# Side-chain swaps in a minibinder against a BrnT family toxin

A phenylalanine in a loop, with a leucine beside it, marked the binding site on this target, a bacterial BrnT family toxin. The starting binder, a 94-residue miniprotein, gathered its helices around that pair. All structures and outcomes here were computed rather than measured, so read each effect on binding as a prediction.

Target: MNYQWDNNKAKSNLIAHGVDFADAVGIFEDLNALTIDDPHPYEQRFITIGLDFLSRVLVVSYTWRNNSIRIISARKATKNERRQYEVGL

Starting binder: QEKLPLFNVFKSEESILSAIDFVKAFVKKVSETDDAEEIAEEFRNPTPEQVMAMAKFFGAVRRLKKELGLKPKAKLSLEELDEIFQVLLKDLLQ

In silico complex, binder last:
Amino acid sequence: MNYQWDNNKAKSNLIAHGVDFADAVGIFEDLNALTIDDPHPYEQRFITIGLDFLSRVLVVSYTWRNNSIRIISARKATKNERRQYEVGL
Amino acid sequence: QEKLPLFNVFKSEESILSAIDFVKAFVKKVSETDDAEEIAEEFRNPTPEQVMAMAKFFGAVRRLKKELGLKPKAKLSLEELDEIFQVLLKDLLQ
């Protein structure tokens, strides 16, 4: 499985949310991650809450591109979202 | 074939060892501090190989924790981590 993203979006995301997309890749190795569909007019998107490589609970928006995951945005989970993730453990 | 030599032994092995060293440095830093922002800044802009090595390593860590019935934040022993690094090296060299 490969990971990709727009570099300008990654830079703006880091400035806006303090989250590097490279660290967010860790959520896709989280066996306890929670995923929902995020309907979008032109492509199917997903939102996943899970642990990044630093064990922070993130909320990540992404899509599938062939055999790759394309990360769209990533942010730290709120307290309520983190509790929701931890309850599912 | 030309695709098989894409990662010829000299270049592929050096790149693989460098990516594994990156993961080892990351894991060591995590053991030394609780400051996630400091760690994130130090390890910013990894190469695609480094990202793949991180994903494979932490995937293996998380699978082992699940097999052992451990919580996601539980720590593995140094022996367990070393075994995962040895398997990762073998996997990437193939």
């Amino acid at each position: 499985m490969n990971y990709q993203w727009d570099n300008n979006k990654a830079k703006s995301n880091l400035i806006a949310h303090g989250v590097d997309f490279a660290d967010a890749v860790g959520i896709f190795e989280d066996l306890n991650a929670l995923t929902i569909d995020d309907p979008h007019p032109y492509e199917q998107r997903f939102i996943t809450i899970g642990l990044d490589f630093l064990s922070r609970v993130l909320v990540v928006s992404y899509t599938w591109r062939n055999n790759s995951i394309r990360i769209i945005s990533a942010r730290k989970a709120t307290k309520n979202e983190r509790r929701q993730y931890e309850v599912g453990l | 074939q030309e695709k098989l030599p894409l990662f010829n032994v000299f270049k592929s092995e050096e790149s693989i060892l460098s990516a594994i060293d990156f993961v080892k440095a990351f894991v060591k830093k995590v053991s030394e501090t609780d400051d996630a922002e400091e760690i994130a800044e130090e390890f910013r802009n990894p190469t695609p190989e480094q990202v793949m090595a991180m994903a494979k390593f932490f995937g293996a860590v998380r699978r082992l924790k699940k097999e052992l019935g451990l919580k996601p934040k539980a720590k593995l022993s140094l022996e367990e981590l070393d075994e995962i690094f040895q398997v990762l090296l073998k996997d990437l060299l193939q």

Binder F26, M54 and F58 met target F53, while binder E37 and R44 formed salt bridges. Every swap below was made in the binder, and each variant was compared with the reference, meaning the best design so far.

1. A36Y, A40K and P72Y were made together. In helix 2, A36 had rested on target L54 and R56, and A40 had grazed target D23 and L54; loop residue P72 had met target L89. The trio was predicted to impair binding severely. No reliable pose emerged, perhaps because of the added bulk, though no single swap could be blamed.

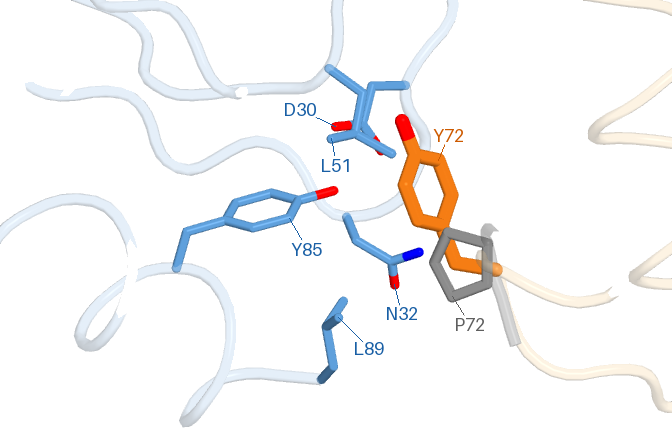
P72Y near target D30, N32, L51 and L89, with the old side chain gray, the new one orange and target residues blue. Here and below, any dashes link polar atoms that lie close in one sampled model; the description keeps to bonds found in a majority of the models.

2. K3F put an aromatic ring in strand 1, where the lysine had held no lasting target contact. The mutant was expected to bind far less avidly than the reference. The binder sat differently and F3 found no steady partner either, leaving the loss unexplained.

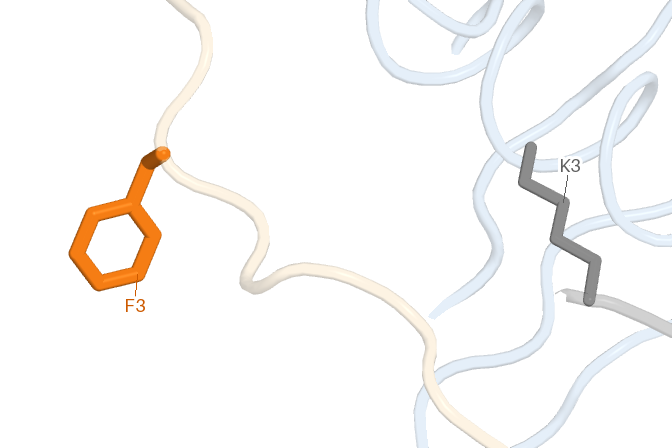
K3F, with no target residue close enough to draw.

3. F58R replaced a helix 3 ring that had leaned on target F53. The modelled interface was far worse than the reference's. In an altered pose, R58 hydrogen-bonded to the backbone of target N67. A charge probably suited the nonpolar cluster around target F53 poorly.

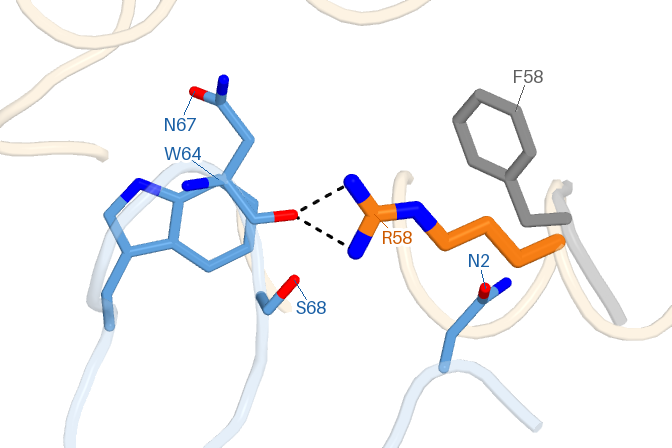
F58R with target N2, W64, N67 and S68.

4. L4T placed a small polar side chain in strand 1, where the leucine had lacked a steady target partner. The swap sharply weakened predicted binding. The binder moved and T4 only brushed target Q84, which offered no clear explanation.

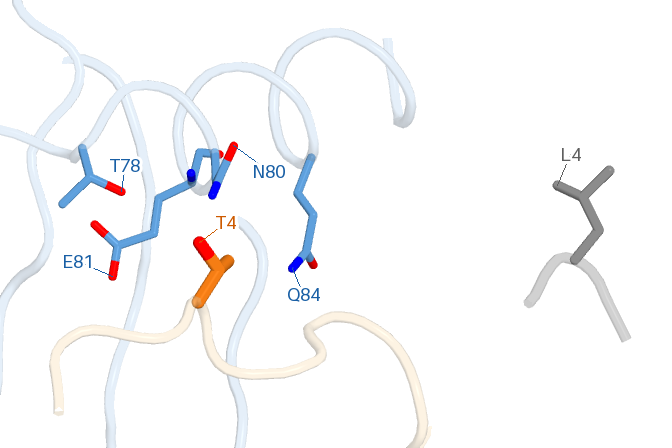
L4T with target T78, N80, E81 and Q84.

5. P5V replaced a strand 1 proline that had made no consistent target contact. This mutant was expected to bind much less tightly than the reference. Valine generally suits strands better than proline, but the binder could not be placed with confidence, and the cause remained unclear.

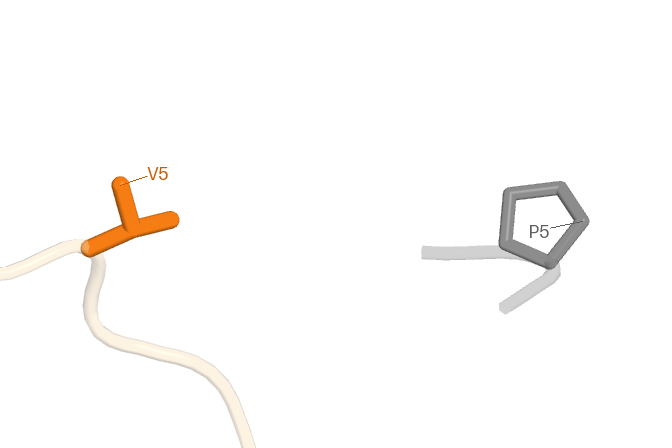
P5V, with no target residue within drawing range.

6. A36P changed the helix 2 alanine lying against target L54 and R56. The computed interface fell far below the reference's, and no dependable pose was found. Proline lacks a backbone NH and may have disturbed the helix; alternatively, the spot may have had room for little more than alanine.

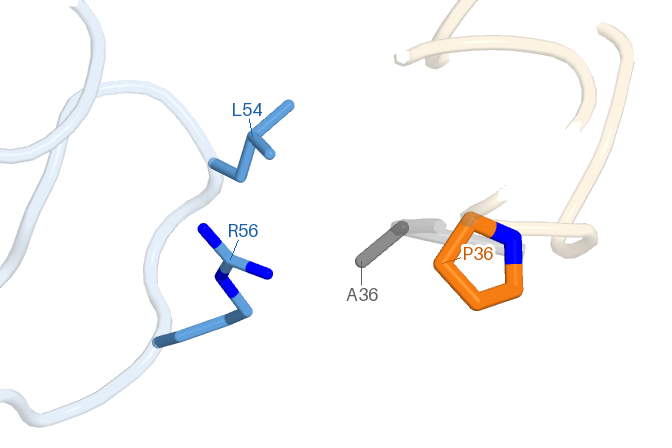
A36P beside target L54 and R56.

7. K3F and P5V in strand 1 were combined with V30Q in helix 1. None of the old residues had touched the target steadily. The combination improved predicted binding and became the reference. F3 lay against target W5, D6 and R70, V5 skimmed target Y3 and Q4, and Q30 hydrogen-bonded to the backbone of target F53. Binder E2 and L4 gained backbone hydrogen bonds with target N7 and W5, respectively, while binder A36 lost target L54 and binder A55 lost target E29. Strand pairing probably outweighed those losses. K3F and P5V had each failed alone and V30Q was never isolated, so the credit belonged to the set.

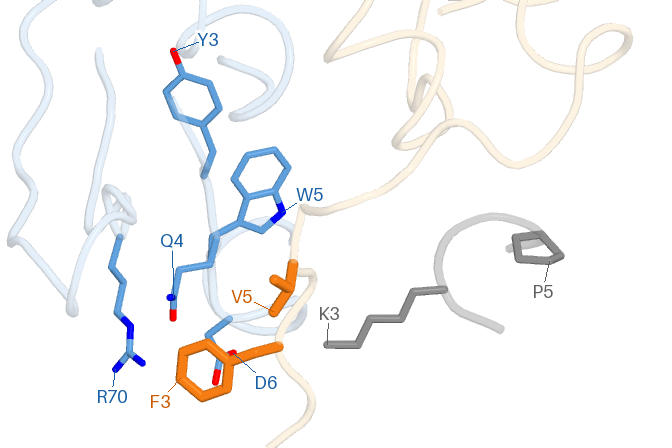
K3F and P5V with target Y3, Q4, W5, D6 and R70.

8. F58Y added a hydroxyl to the helix 3 ring touching target F53. The mutant was expected to bind far less avidly than the reference. The pose changed, leaving Y58 against target M1. As with arginine, a polar group may have been unwelcome in this cluster.

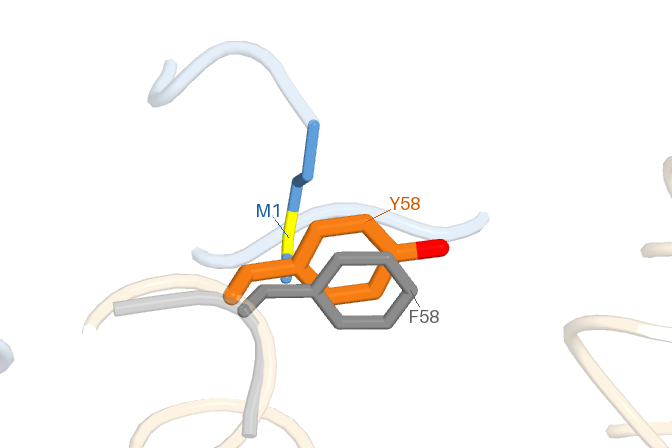
F58Y with target M1.

9. L4T was made in the current reference, where L4 both lay against target W5 and paired with its backbone. The modelled interface was better, and the swap was carried forward. T4 kept both interactions and added hydrogen bonds to target N7 through its backbone and side chain. The same swap had failed in variant 4, suggesting that threonine helped only once the strand was positioned to reach this partner.

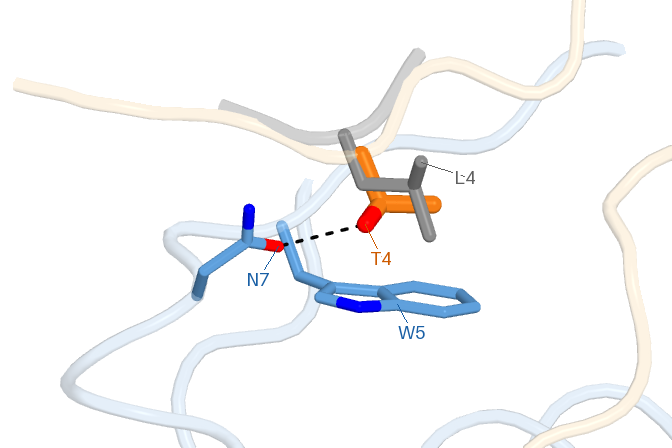
L4T with target W5 and N7.

10. T4K, R62T and P72M came together. T4 had engaged target W5 and N7, R62 in helix 3 had hydrogen-bonded to the backbone of target G26, L51 and D52, and P72 had touched target L89. Predicted binding suffered heavily. In a different pose, K4 grazed target Q84, while T62 and M72 had no steady partners. Losing two sets of hydrogen bonds was a plausible cause.

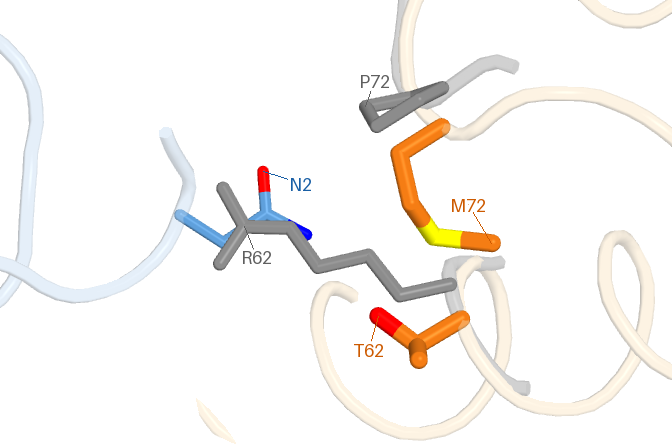
R62T and P72M with target N2.

11. F7K, S31F and M52S changed three regions. Loop residue F7 had met target N2, S31 in helix 1 had lacked a steady contact, and M52 in helix 3 had rested on target Y3. The mutant was expected to bind far more weakly than the reference. The binder shifted, with K7 brushing target T35 and I36, S52 hydrogen-bonding to target T35, and F31 unengaged. Removing two nonpolar contacts may have loosened its hold on the target's first strand.

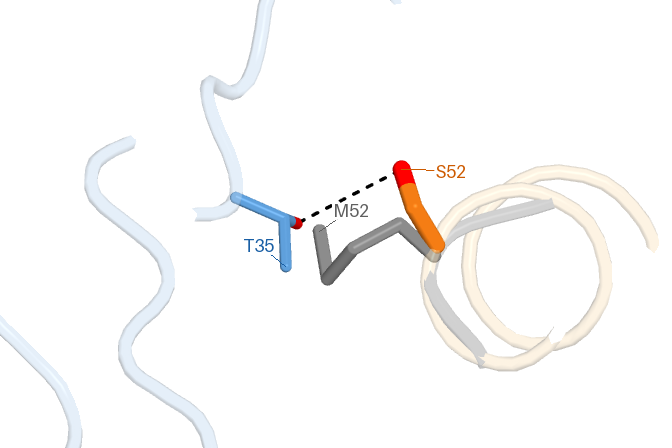
M52S with target T35.

12. E2Q, L6F and E37Q were combined. Loop residue E2 had paired with the backbone of target N7. L6 in strand 1 had paired with target Y3 and nestled against it and W5, while E37 in helix 2 had formed salt bridges with target R56 and K76. The computed interface was worse than the reference's. In a new pose, Q2 and Q37 had no steady contacts, and F6 lay among target L34, T35, I36, I47 and I49, its backbone bonding to target Q84. This packing apparently could not replace the lost pairing and salt bridges.

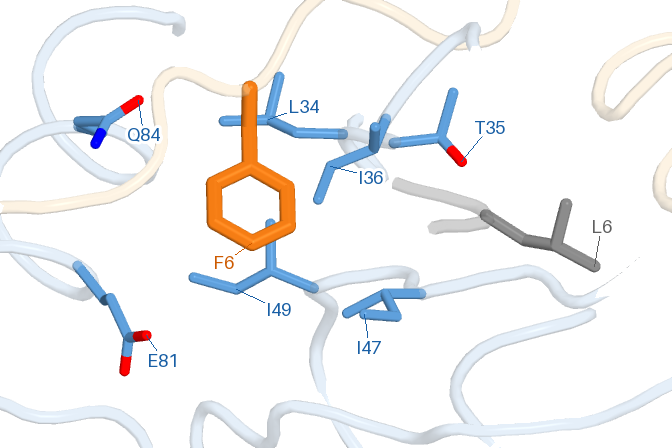
L6F with target L34, T35, I36, I47, I49 and Q84.

13. E2I, F3K and D34E were made together. E2 had paired with target N7, F3 had covered target W5, D6 and R70, and loop residue D34 had lacked a steady partner. The swaps greatly impaired predicted binding. I2 reached target R70, but K3 only skimmed target Q4, W5 and N7, and E34 stayed unengaged. Binder T4 lost its backbone bond to target N7, and binder A55 lost contact with target F53. The missing ring may have contributed, though its effect was not isolated.

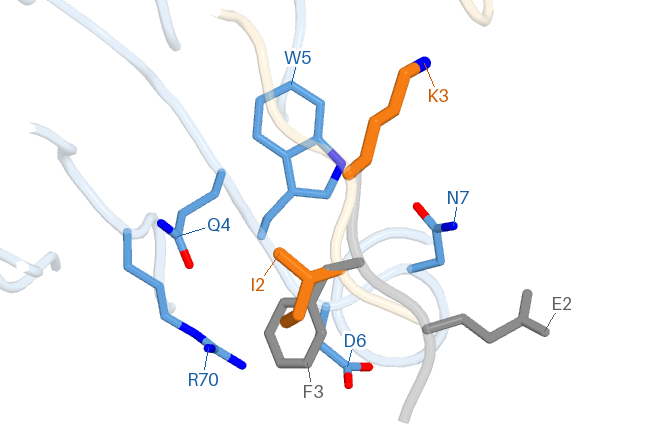
F3K and E2I with target Q4, W5, D6, N7 and R70.

14. F3I alone exchanged the ring on target W5, D6 and R70 for a branched aliphatic chain. The mutant was expected to bind far less avidly than the reference, and it yielded no trustworthy pose. Hydrophobicity alone seemed insufficient; a flat ring probably fitted better against tryptophan and arginine.

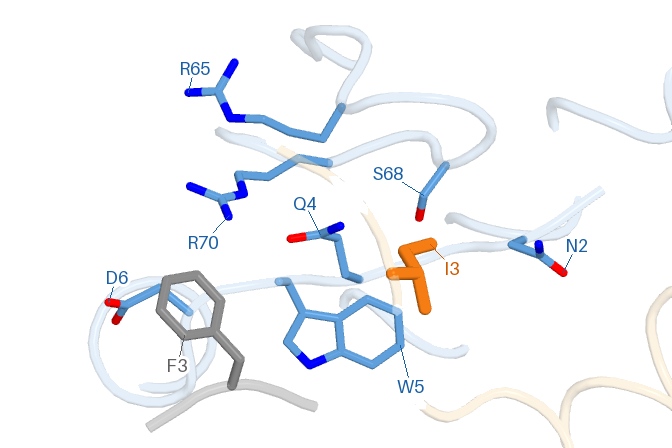
F3I near target Q4, W5, D6 and R70.

15. F3Y, R44K and F58I were tried together. F3 had touched target W5, D6 and R70, loop residue R44 had met target L14 and formed a salt bridge with target D20, and F58 had leaned on target F53. The modelled interface was far poorer than the reference's. The binder relocated: Y3 met target I36, I47, V59 and E81, I58 met target M1, N2, Y3 and I69, and K44 had no steady partner. Exact shape may have mattered at any of the three positions.

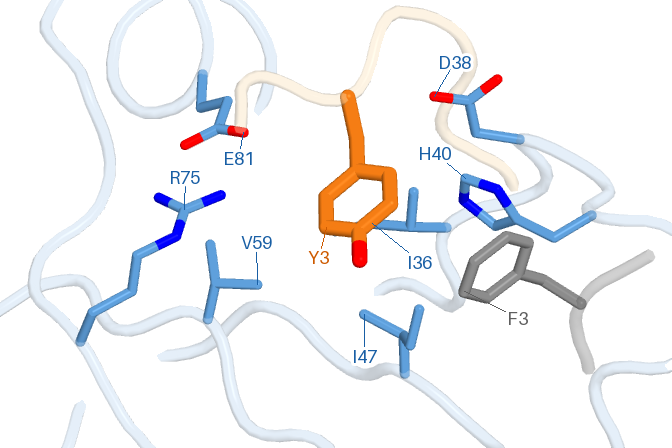
F3Y with target I36, I47, V59 and E81.

16. L6V shortened the strand 1 side chain resting on target Y3 and W5. The swap was predicted to weaken binding greatly, and no convincing pose appeared. Valine may have been too short to span both rings.

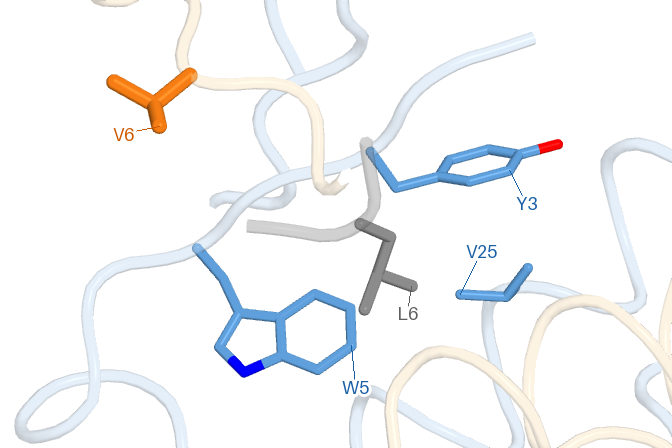
L6V with target Y3, W5 and V25.

The best design overall was variant 9, which carried K3F, L4T, P5V and V30Q. It was predicted to bind far better than the start, with a confidently modelled interface.

Final binder: QEFTVLFNVFKSEESILSAIDFVKAFVKKQSETDDAEEIAEEFRNPTPEQVMAMAKFFGAVRRLKKELGLKPKAKLSLEELDEIFQVLLKDLLQ

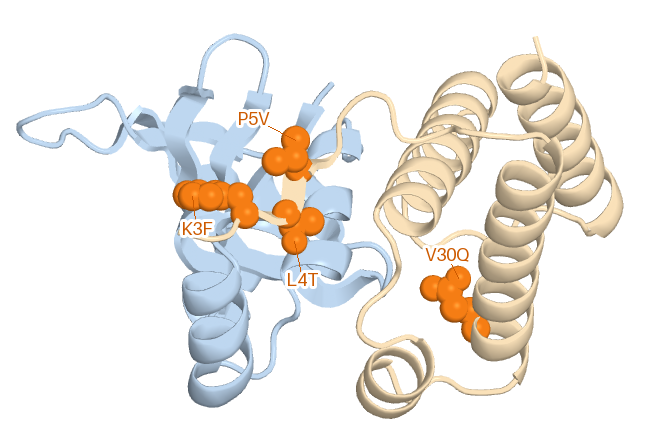
The final complex, with the target pale blue, the binder pale orange and side chains that differ from the start as orange spheres.

The predictions favored a binder that paired a strand with the target's first strand while enclosing target F53 with helices. Along the binder strand, they preferred phenylalanine at position 3 against target W5 and R70, threonine at 4 for hydrogen bonds to target N7, and leucine at 6 across target Y3 and W5. Context mattered: binder F3 helped in company with V5 and Q30, and T4 only after those three were present.

On the binder's helices, the predictions favored phenylalanine at 58 and a small alanine at 36. The best design also kept E37 and R44 for salt bridges, M52 for nonpolar packing and R62 for bonds to the target backbone, although these were changed only in groups. The models argued against polar groups at 58, proline at 36, an aliphatic replacement at 3 and a shorter side chain at 6, even where a swap looked conservative.